A tryptophan near the start of the target chain sits at the heart of this site, on a greasy helix flanked by loops rich in aromatic residues. The target is a ricin-type beta-trefoil lectin domain from Micromonospora, and the binder is a 70-residue miniprotein with two helices joined by a loop. All structures and binding outcomes here are computed, and none comes from an experiment.

Target sequence: MTVRMGGTNWRGVLARLAATMMLVAGAAVWTASPAAAAYTFTGQFQNFATGMCLDSNSAGSIYTLPCQAGNSWQMWTVSYADKAPSGYDRVTIRNRQSGLCLDMWEFGGPQQHANPCNGGLRQLIEGYGSNWNQVSLRLNFFDTRYICVDTHGSGDAYARACNYGSFQTWRLNGR

Starting binder: MEKEELIKEAKEVIEQAEMFLDFVEAAKSSEKSPYPPTEADIKVLKEAEKTLIKKLEKLIKKIEKYLKKQ

Predicted starting complex, target first:
């Protein structure tokens, strides 16, 4: 299957938009946002359906394995970044052992990834739920849908359209 | 404040466009892999492109209207 988009000159569009925003910003100075509740949590993400924990390796693969207390490959540091337009917190999620960040990806394979932390939108994850004891890890996919970190009894982890079921719900234990 | 909200919206739309291009490149790179993009995947990307273009057009109009008010 050959990927073809609608012929839009995206680089030209982005350059024009950037130039226009320079006119709006003028000599604007960075202003501090009102204080938001910042936090940093470190713990294991245990899946509601399988009971397994989100795990990773030095190659940046993400999958699930039986939860093992004290295993740094299953420890994730969740750092508050800002509020999404939805009103939910956006966070970075960094593996304690590798230092790599969870990076949302849907196409081209069954496996979720961790990549060098870069502050990009794929690494700004919404925590959708009442609290970190019951949360789906989601990304707004261009206002068409949300994609969620999902898993299966096999242990694979991947991104899929959010259904917010138990396979897409996680508990951040040990924080 | 109208200015700060507009700047924030513009930054997010620009970042979304950059992420979209990353996904298109990733999909192109996977064409000859064991997991090539499906017709459904391409349809989702085309839907995303259409939605993003509309968002950019609306944003540009908001920016132009703001600048005329100044």
């Amino acid at each position: 299957m050959t990927v073809r988009m609608g012929g839009t000159n995206w680089r030209g569009v982005l350059a024009r938009l950037a130039a226009t925003m320079m006119l709006v910003a003028g000599a604007a100075v960075w202003t501090a946002s009102p204080a938001a509740a910042a936090y940093t949590f470190t713990g294991q993400f245990q899946n509601f359906a399988t009971g397994m924990c989100l795990d990773s390796n030095s190659a940046g693969s993400i999958y699930t394995l039986p939860c093992q207390a004290g295993n740094s490959w299953q420890m994730w540091t969740v750092s508050y970044a800002d509020k999404a337009p939805s009103g939910y917190d956006r966070v970075t999620i960094r593996n304690r052992q590798s230092g790599l960040c969870l990076d949302m990806w849907e196409f081209g394979g069954p496996q979720q990834h961790a990549n060098p932390c870069n502050g990009g939108l794929r690494q700004l994850i919404e925590g959708y739920g009442s609290n970190w004891n019951q949360v789906s890890l989601r990304l707004n996919f261009f206002d068409t849908r949300y994609i969620c970190v999902d898993t299966h009894g096999s242990g694979d982890a991947y991104a899929r359209a959010c259904n917010y079921g138990s396979f897409q719900t996680w508990r951040l234990n040990g924080r | 404040m109208e200015k700060e909200e507009l700047i924030k919206e513009a930054k997010e739309v620009i970042e979304q466009a950059e992420m979209f291009l990353d996904f298109v490149e990733a999909a192109k790179s996977s064409e000859k892999s064991p997991y090539p993009p499906t017709e459904a995947d391409i349809k989702v990307l085309k839907e995303a492109e259409k939605t993003l273009i509309k968002k950019l057009e609306k944003l540009i109009k908001k920016i132009e209207k703001y600048l005329k008010k100044q």

Each variant is compared with the parent sequence, meaning the best design up to that point. Changed residues always belong to the binder, and the residues they touch belong to the target.

The first variant changes Ala26 to Ser in the first helix and Val44 to Met in the second. Ala26 rests against Trp105, and Val44 against Phe141 and Arg145. The predicted verdict is improved binding. Ser26 keeps its contact and adds a hydrogen bond to Arg122, while Met44 keeps its partners and extends to Glu106. A small hydroxyl beside an arginine and a longer, flexible nonpolar side chain may both help. Both changes enter the parent sequence.

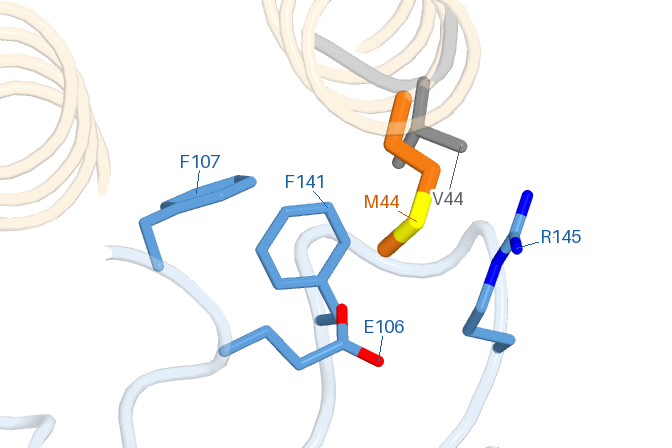
Val44 to Met near the target's Glu106, Phe107, Phe141 and Arg145, with the old side chain gray, the new one orange and target residues blue. Here and below, any dashes link polar atoms that lie close in one sampled model; a bond that most other predictions lack is treated as absent in the text.

Next come Glu31 to Gln and Tyr66 to Phe. Glu31 lies along Thr2 and Val3 and hydrogen-bonds to the Val3 backbone, while Tyr66 touches the target's Val24. Predicted affinity comes out behind the parent's. Phe66 keeps its contact, but Gln31 bonds to the backbone of the target's Met1 instead, and binder Pro37 leaves Val3. The amide may hold this end of the target less well than the carboxylate does.

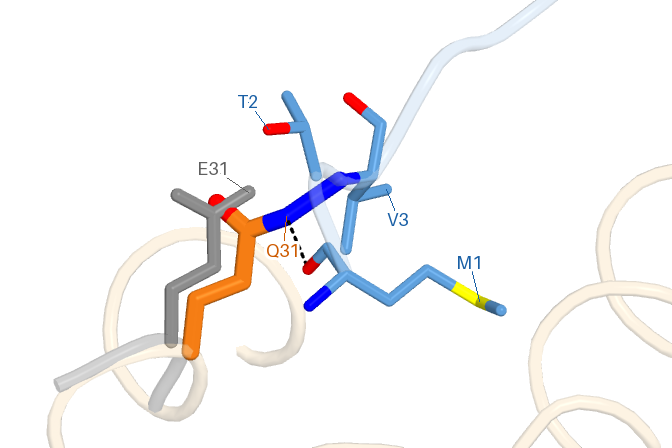
Glu31 to Gln beside the target's Met1, Thr2 and Val3.

Ile7 to Arg is paired with Lys8 to Phe. In the parent, Ile7 meets Met21, Ala25 and Trp30, and Lys8 has no lasting partner. The computed effect is strongly unfavorable. Both new side chains touch Trp30, but Arg7 gives up Met21 and Ala25 for Gly26 and Ala28, and binder Lys3 loses its hold on the target helix. A charge probably suits this nonpolar face poorly.

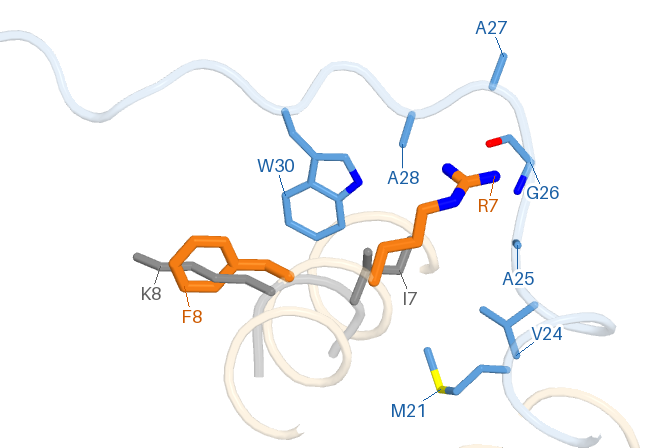
Ile7 to Arg and Lys8 to Phe, with the target's Met21, Ala25, Ala28 and Trp30.

Another variant takes Glu4 to Tyr and Ile53 to Met. Glu4 is free of the target, and Ile53 leans on Trp10. The pair weakens modelled binding. Tyr4 only grazes Ser33, while Met53 keeps Trp10 and adds Thr8, so the contacts offer no clear explanation.

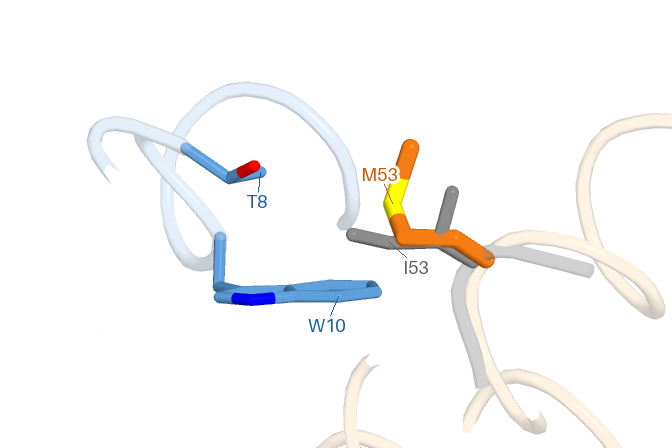
Ile53 to Met beside the target's Thr8 and Trp10.

Phe20 to Leu and Glu49 to Asp alter the surroundings of Trp10. Phe20 sits among Met5, Trp10 and Phe142, while Glu49 hydrogen-bonds to Trp10 and the Gly6 backbone. With these changes, predicted affinity slips. Leu20 no longer reaches Met5, and Asp49 touches Trp10 without the hydrogen bonds. Aspartate keeps the charge but is a carbon shorter, so lost reach is a plausible cost at both positions.

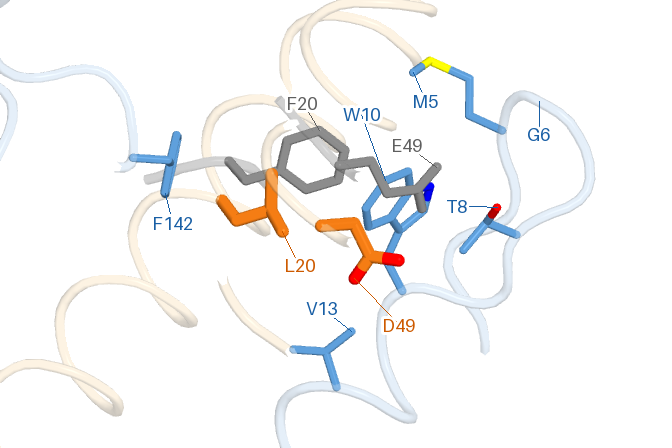
Glu49 to Asp and Phe20 to Leu among the target's Met5, Gly6, Trp10 and Phe142.

Ser30 to Tyr, Thr38 to Trp and Lys46 to Tyr bring in aromatic rings. Ser30 brushes Phe107 and Gly108, Thr38 skims the target's Met1, and Lys46 lies against Met5. Modelled binding is weaker than the parent's. The pose moves, putting Tyr30 on Trp10 and Gly108, Trp38 on Thr2 through Arg4, and Tyr46 on Val13 and Leu17. The original arrangement may have no room for so much bulk.

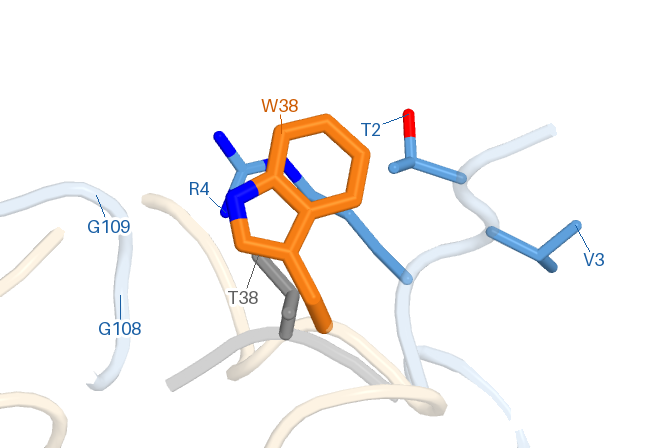
Thr38 to Trp near the target's Thr2, Val3 and Arg4, with the old binder overlaid on the new pose.

The next changes are Val24 to Ala, Leu59 to Ala and Leu67 to Met. The original side chains touch the target's Met5, Leu17 and Val24, respectively. The verdict is reduced predicted binding. None of the replacements holds a steady contact. Alanine is probably too short to bridge these gaps, though the loss at position 67 could also contribute.

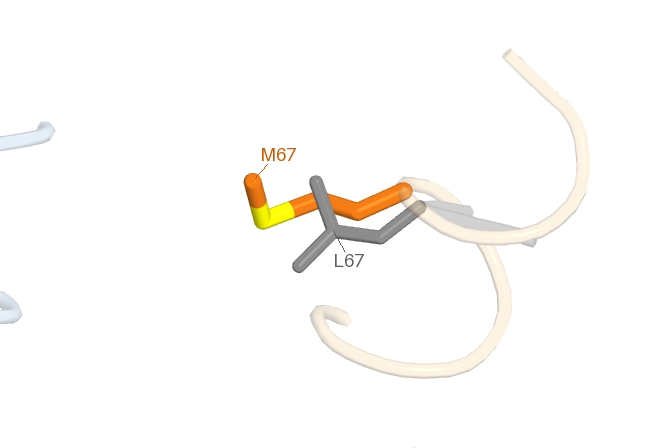
Leu67 to Met, with the old binder overlaid on the new pose and no target residue near enough to draw.

Glu18 to Val accompanies Glu49 to Tyr. Glu18 only brushes Leu14, whereas Glu49 bonds to Gly6 and Trp10. Computed affinity falls behind the parent's. The binder settles differently, with Val18 off the target and Tyr49 against Val13. A bulky phenol seems unable to replace the carboxylate's hydrogen bonds.

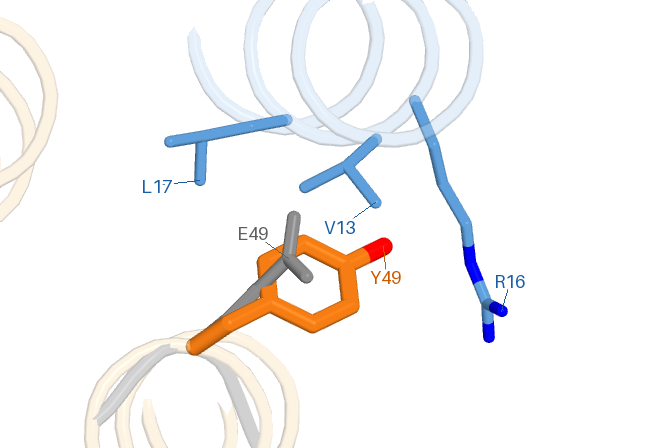
Glu49 to Tyr near the target's Val13, Arg16 and Leu17, with the old binder overlaid on the new pose.

Ala27 to Ile, Leu45 to Ile and Glu49 to His are tried together. Ala27 fits between Val3 and Phe107, Leu45 spans Met5 and Phe107, and Glu49 holds Gly6 and Trp10. The predicted effect is severely unfavorable. The complex cannot be placed reliably, so new contacts cannot be read. Crowding near Phe107 and loss of the glutamate are both possible causes.

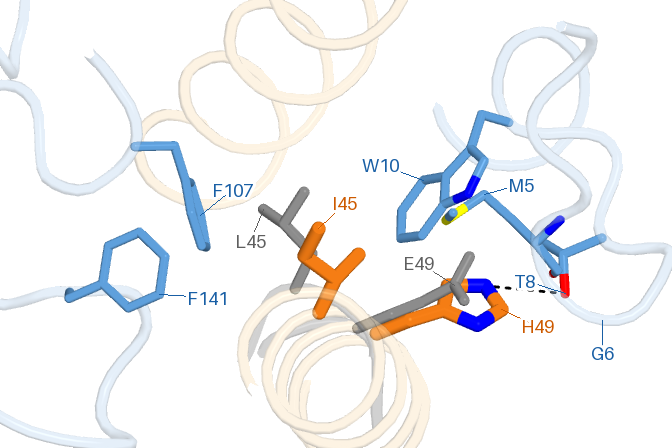
Glu49 to His and Leu45 to Ile, with the target's Met5, Gly6, Trp10 and Phe107.

The following variant has Glu25 to Asp, Lys28 to Arg and Asp41 to His. Glu25 has no regular partner, Lys28 touches Val3, and Asp41 touches Phe107. These changes greatly weaken predicted binding. Asp25 stays free, Arg28 keeps Val3, and His41 adds Glu106, but binder Phe23 and Leu45 both lose Phe107. The histidine may draw that ring away from its nonpolar partners, although it is not tested alone.

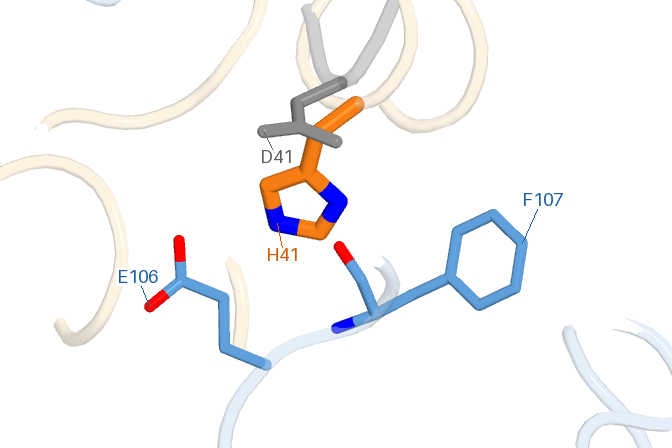
Asp41 to His beside the target's Glu106 and Phe107.

Phe20 to Leu returns, now with Glu4 to Ala. Phe20 contacts Met5, Trp10 and Phe142, and Glu4 has no steady partner. Modelled affinity drops. Ala4 stays clear of the target, the pose shifts, and Leu20 retains only Phe142. Both variants with Leu20 lose its contact with Met5, which suggests that the full ring is needed to span this cluster.

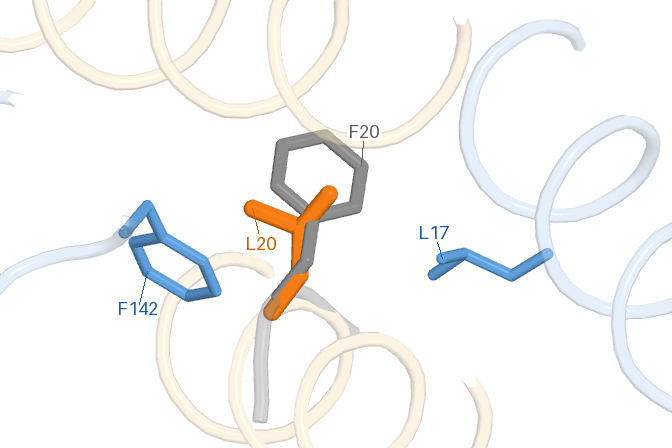
Phe20 to Leu near the target's Leu17 and Phe142, with the old binder overlaid on the new pose.

Glu4 to Leu is then combined with Glu49 to Arg, replacing both the unengaged glutamate and the one bonded to Gly6 and Trp10. Predicted binding is far weaker than the parent's. Leu4 finds Trp30, and Arg49 lies against Trp10 without the hydrogen bonds. Arginine is a donor, so it is unlikely to satisfy groups that bond to a carboxylate.

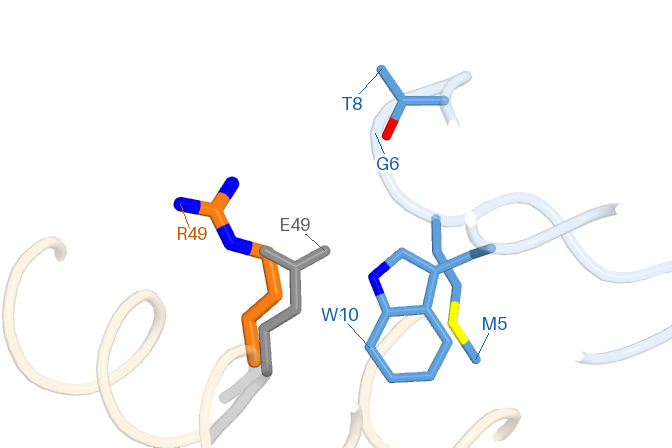
Glu49 to Arg among the target's Met5, Gly6, Thr8 and Trp10.

Lys11 to Gln, Glu15 to Lys and Lys65 to Glu rearrange the surface charges. Of the old residues, only Glu15 steadily touches the target, at Leu121. The computed verdict is improved binding. Lys15 keeps Leu121 and forms a salt bridge with Asp82, despite the like charge of Arg90 nearby. Binder Glu12 now pairs with Arg90 and touches Pro85, while Gln11 and Glu65 remain free. Complementary charge along this edge is the likeliest reason, though the changes are not separated. All three join the parent sequence.

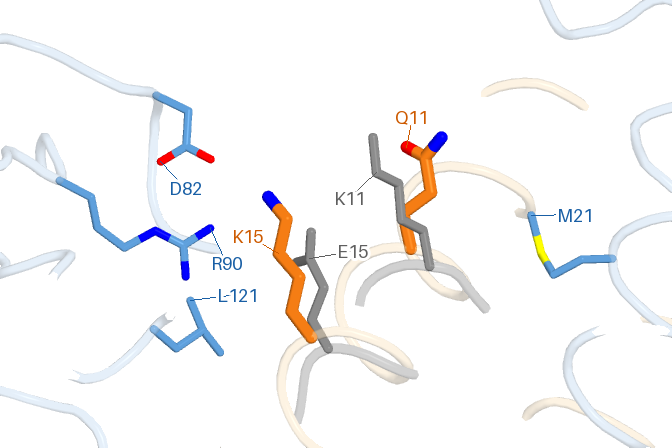
Glu15 to Lys and Lys11 to Gln, with the target's Met21, Asp82, Arg90 and Leu121.

On this parent, Leu21 to Ile is tried with Glu39 to Ile. Leu21 touches Trp10, and Glu39 the target's Met1. Predicted affinity comes out about even. Ile21 keeps Trp10 and adds Arg11, which also pairs with binder Glu25, while Ile39 loses its partner. Gains and losses may cancel, and neither change is kept.

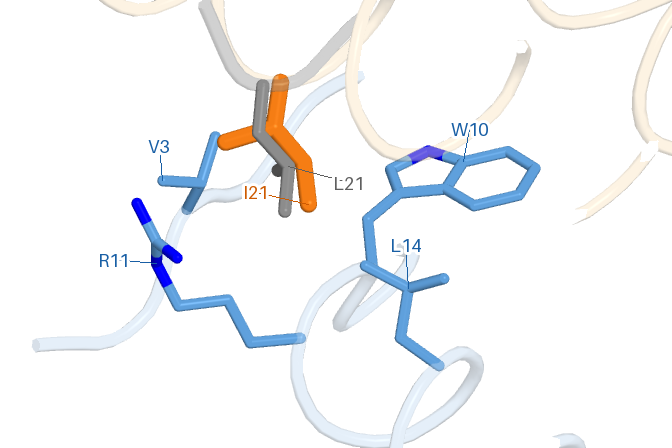
Leu21 to Ile near the target's Trp10, Arg11 and Leu14.

Ser33 to Glu comes with Leu56 to Trp. Ser33 grazes Gly108 from the binder's loop, and Leu56 nestles against Trp10 and Val13. The modelled effect is unfavorable. Glu33 makes no lasting contact, and the pose slides until Trp56 meets the target's Thr20 and Val24, several helical turns away. The indole is probably too large for the leucine's place.

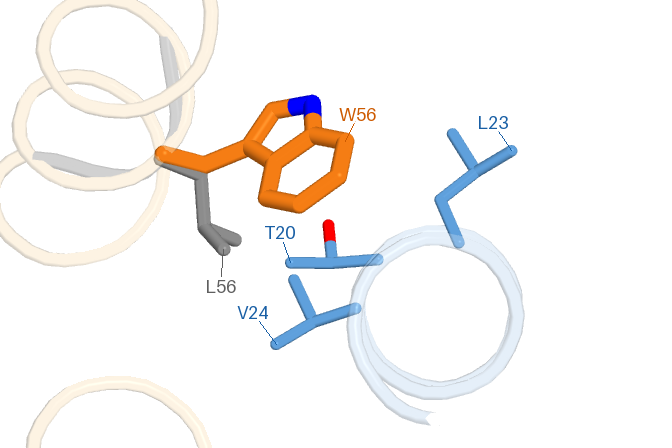
Leu56 to Trp near the target's Thr20, Leu23 and Val24, with the old binder overlaid on the new pose.

Glu12 to Arg, Glu39 to Arg and Glu49 to Arg each reverse a charge. Glu12 pairs with Arg90 beside Pro85, Glu39 touches the target's Met1, and Glu49 bonds to Gly6 and Trp10. Together they sharply weaken predicted binding. Arg12 pairs with Asp143 instead, binder Lys15 loses Asp82, Arg39 loses contact, and Arg49 again lacks the hydrogen bonds. Disruption of both polar networks probably accounts for the drop.

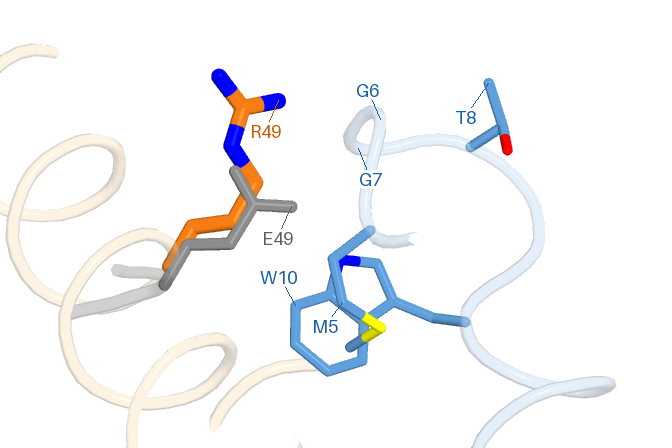
Glu49 to Arg beside the target's Met5 through Thr8 and Trp10.

A further variant carries Met1 to Ser, Val24 to Leu and Ile63 to Asn. The binder's Met1 is free, its Val24 touches Met5, and Ile63 touches Thr20. Predicted affinity is essentially preserved. Ser1 stays free, Leu24 keeps Met5, and Asn63 hydrogen-bonds to Thr20 and reaches the target's Val24. A polar group seems tolerable beside the threonine, but these changes are not carried forward.

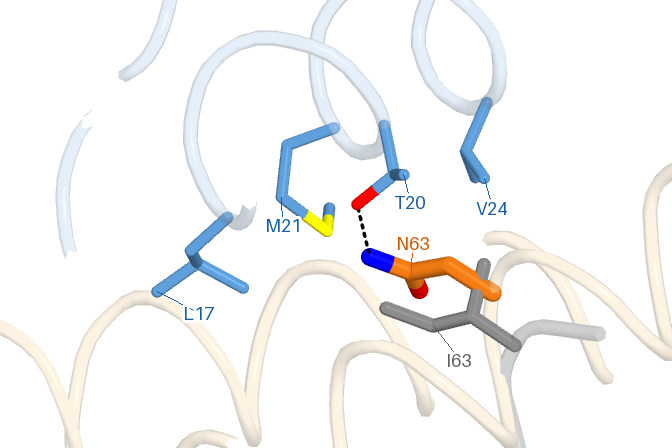
Ile63 to Asn among the target's Leu17, Thr20, Met21 and Val24.

The best design therefore carries Ala26 to Ser, Val44 to Met, Lys11 to Gln, Glu15 to Lys and Lys65 to Glu. It is predicted to bind far better than the starting binder, with a confidently modelled interface.

Final binder: MEKEELIKEAQEVIKQAEMFLDFVESAKSSEKSPYPPTEADIKMLKEAEKTLIKKLEKLIKKIEEYLKKQ

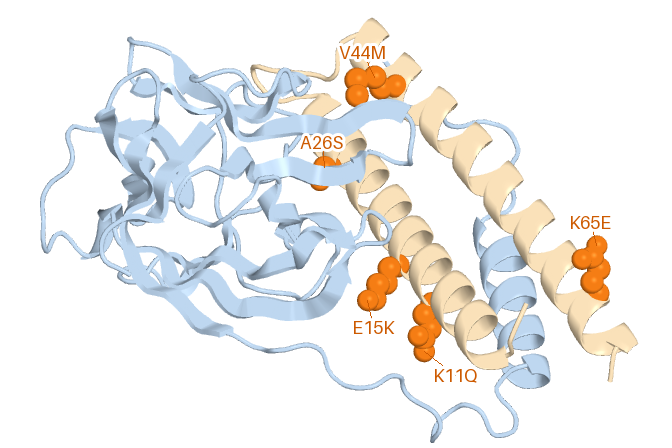
The final complex, with the target pale blue, the binder pale orange and the side chains that differ from the start as orange spheres.

The predictions favor a binder that surrounds the target's Trp10 with a glutamate at position 49, a phenylalanine at 20 and a leucine-sized side chain at 56. Every variant that replaces Glu49 fares worse in the models, though always alongside other changes. Nonpolar binder residues at 7, 24 and 59 should be large enough to reach the target's Met21, Met5 and Leu17. Binder Met19 and Phe23 cover the aromatic loops around Phe142, while Ala27, Asp41 and Leu45 border Phe107 and Met44 lies against Phe141.

At the edges, the models favor matched polar partners: binder Ser26 for Arg122, Glu31 for the Val3 backbone, Lys15 for Asp82 and Glu12 for Arg90. They disfavor a charge at position 7, shortened side chains in the nonpolar interface, and bulky rings that displace the binder or disturb the packing around the target's Phe107.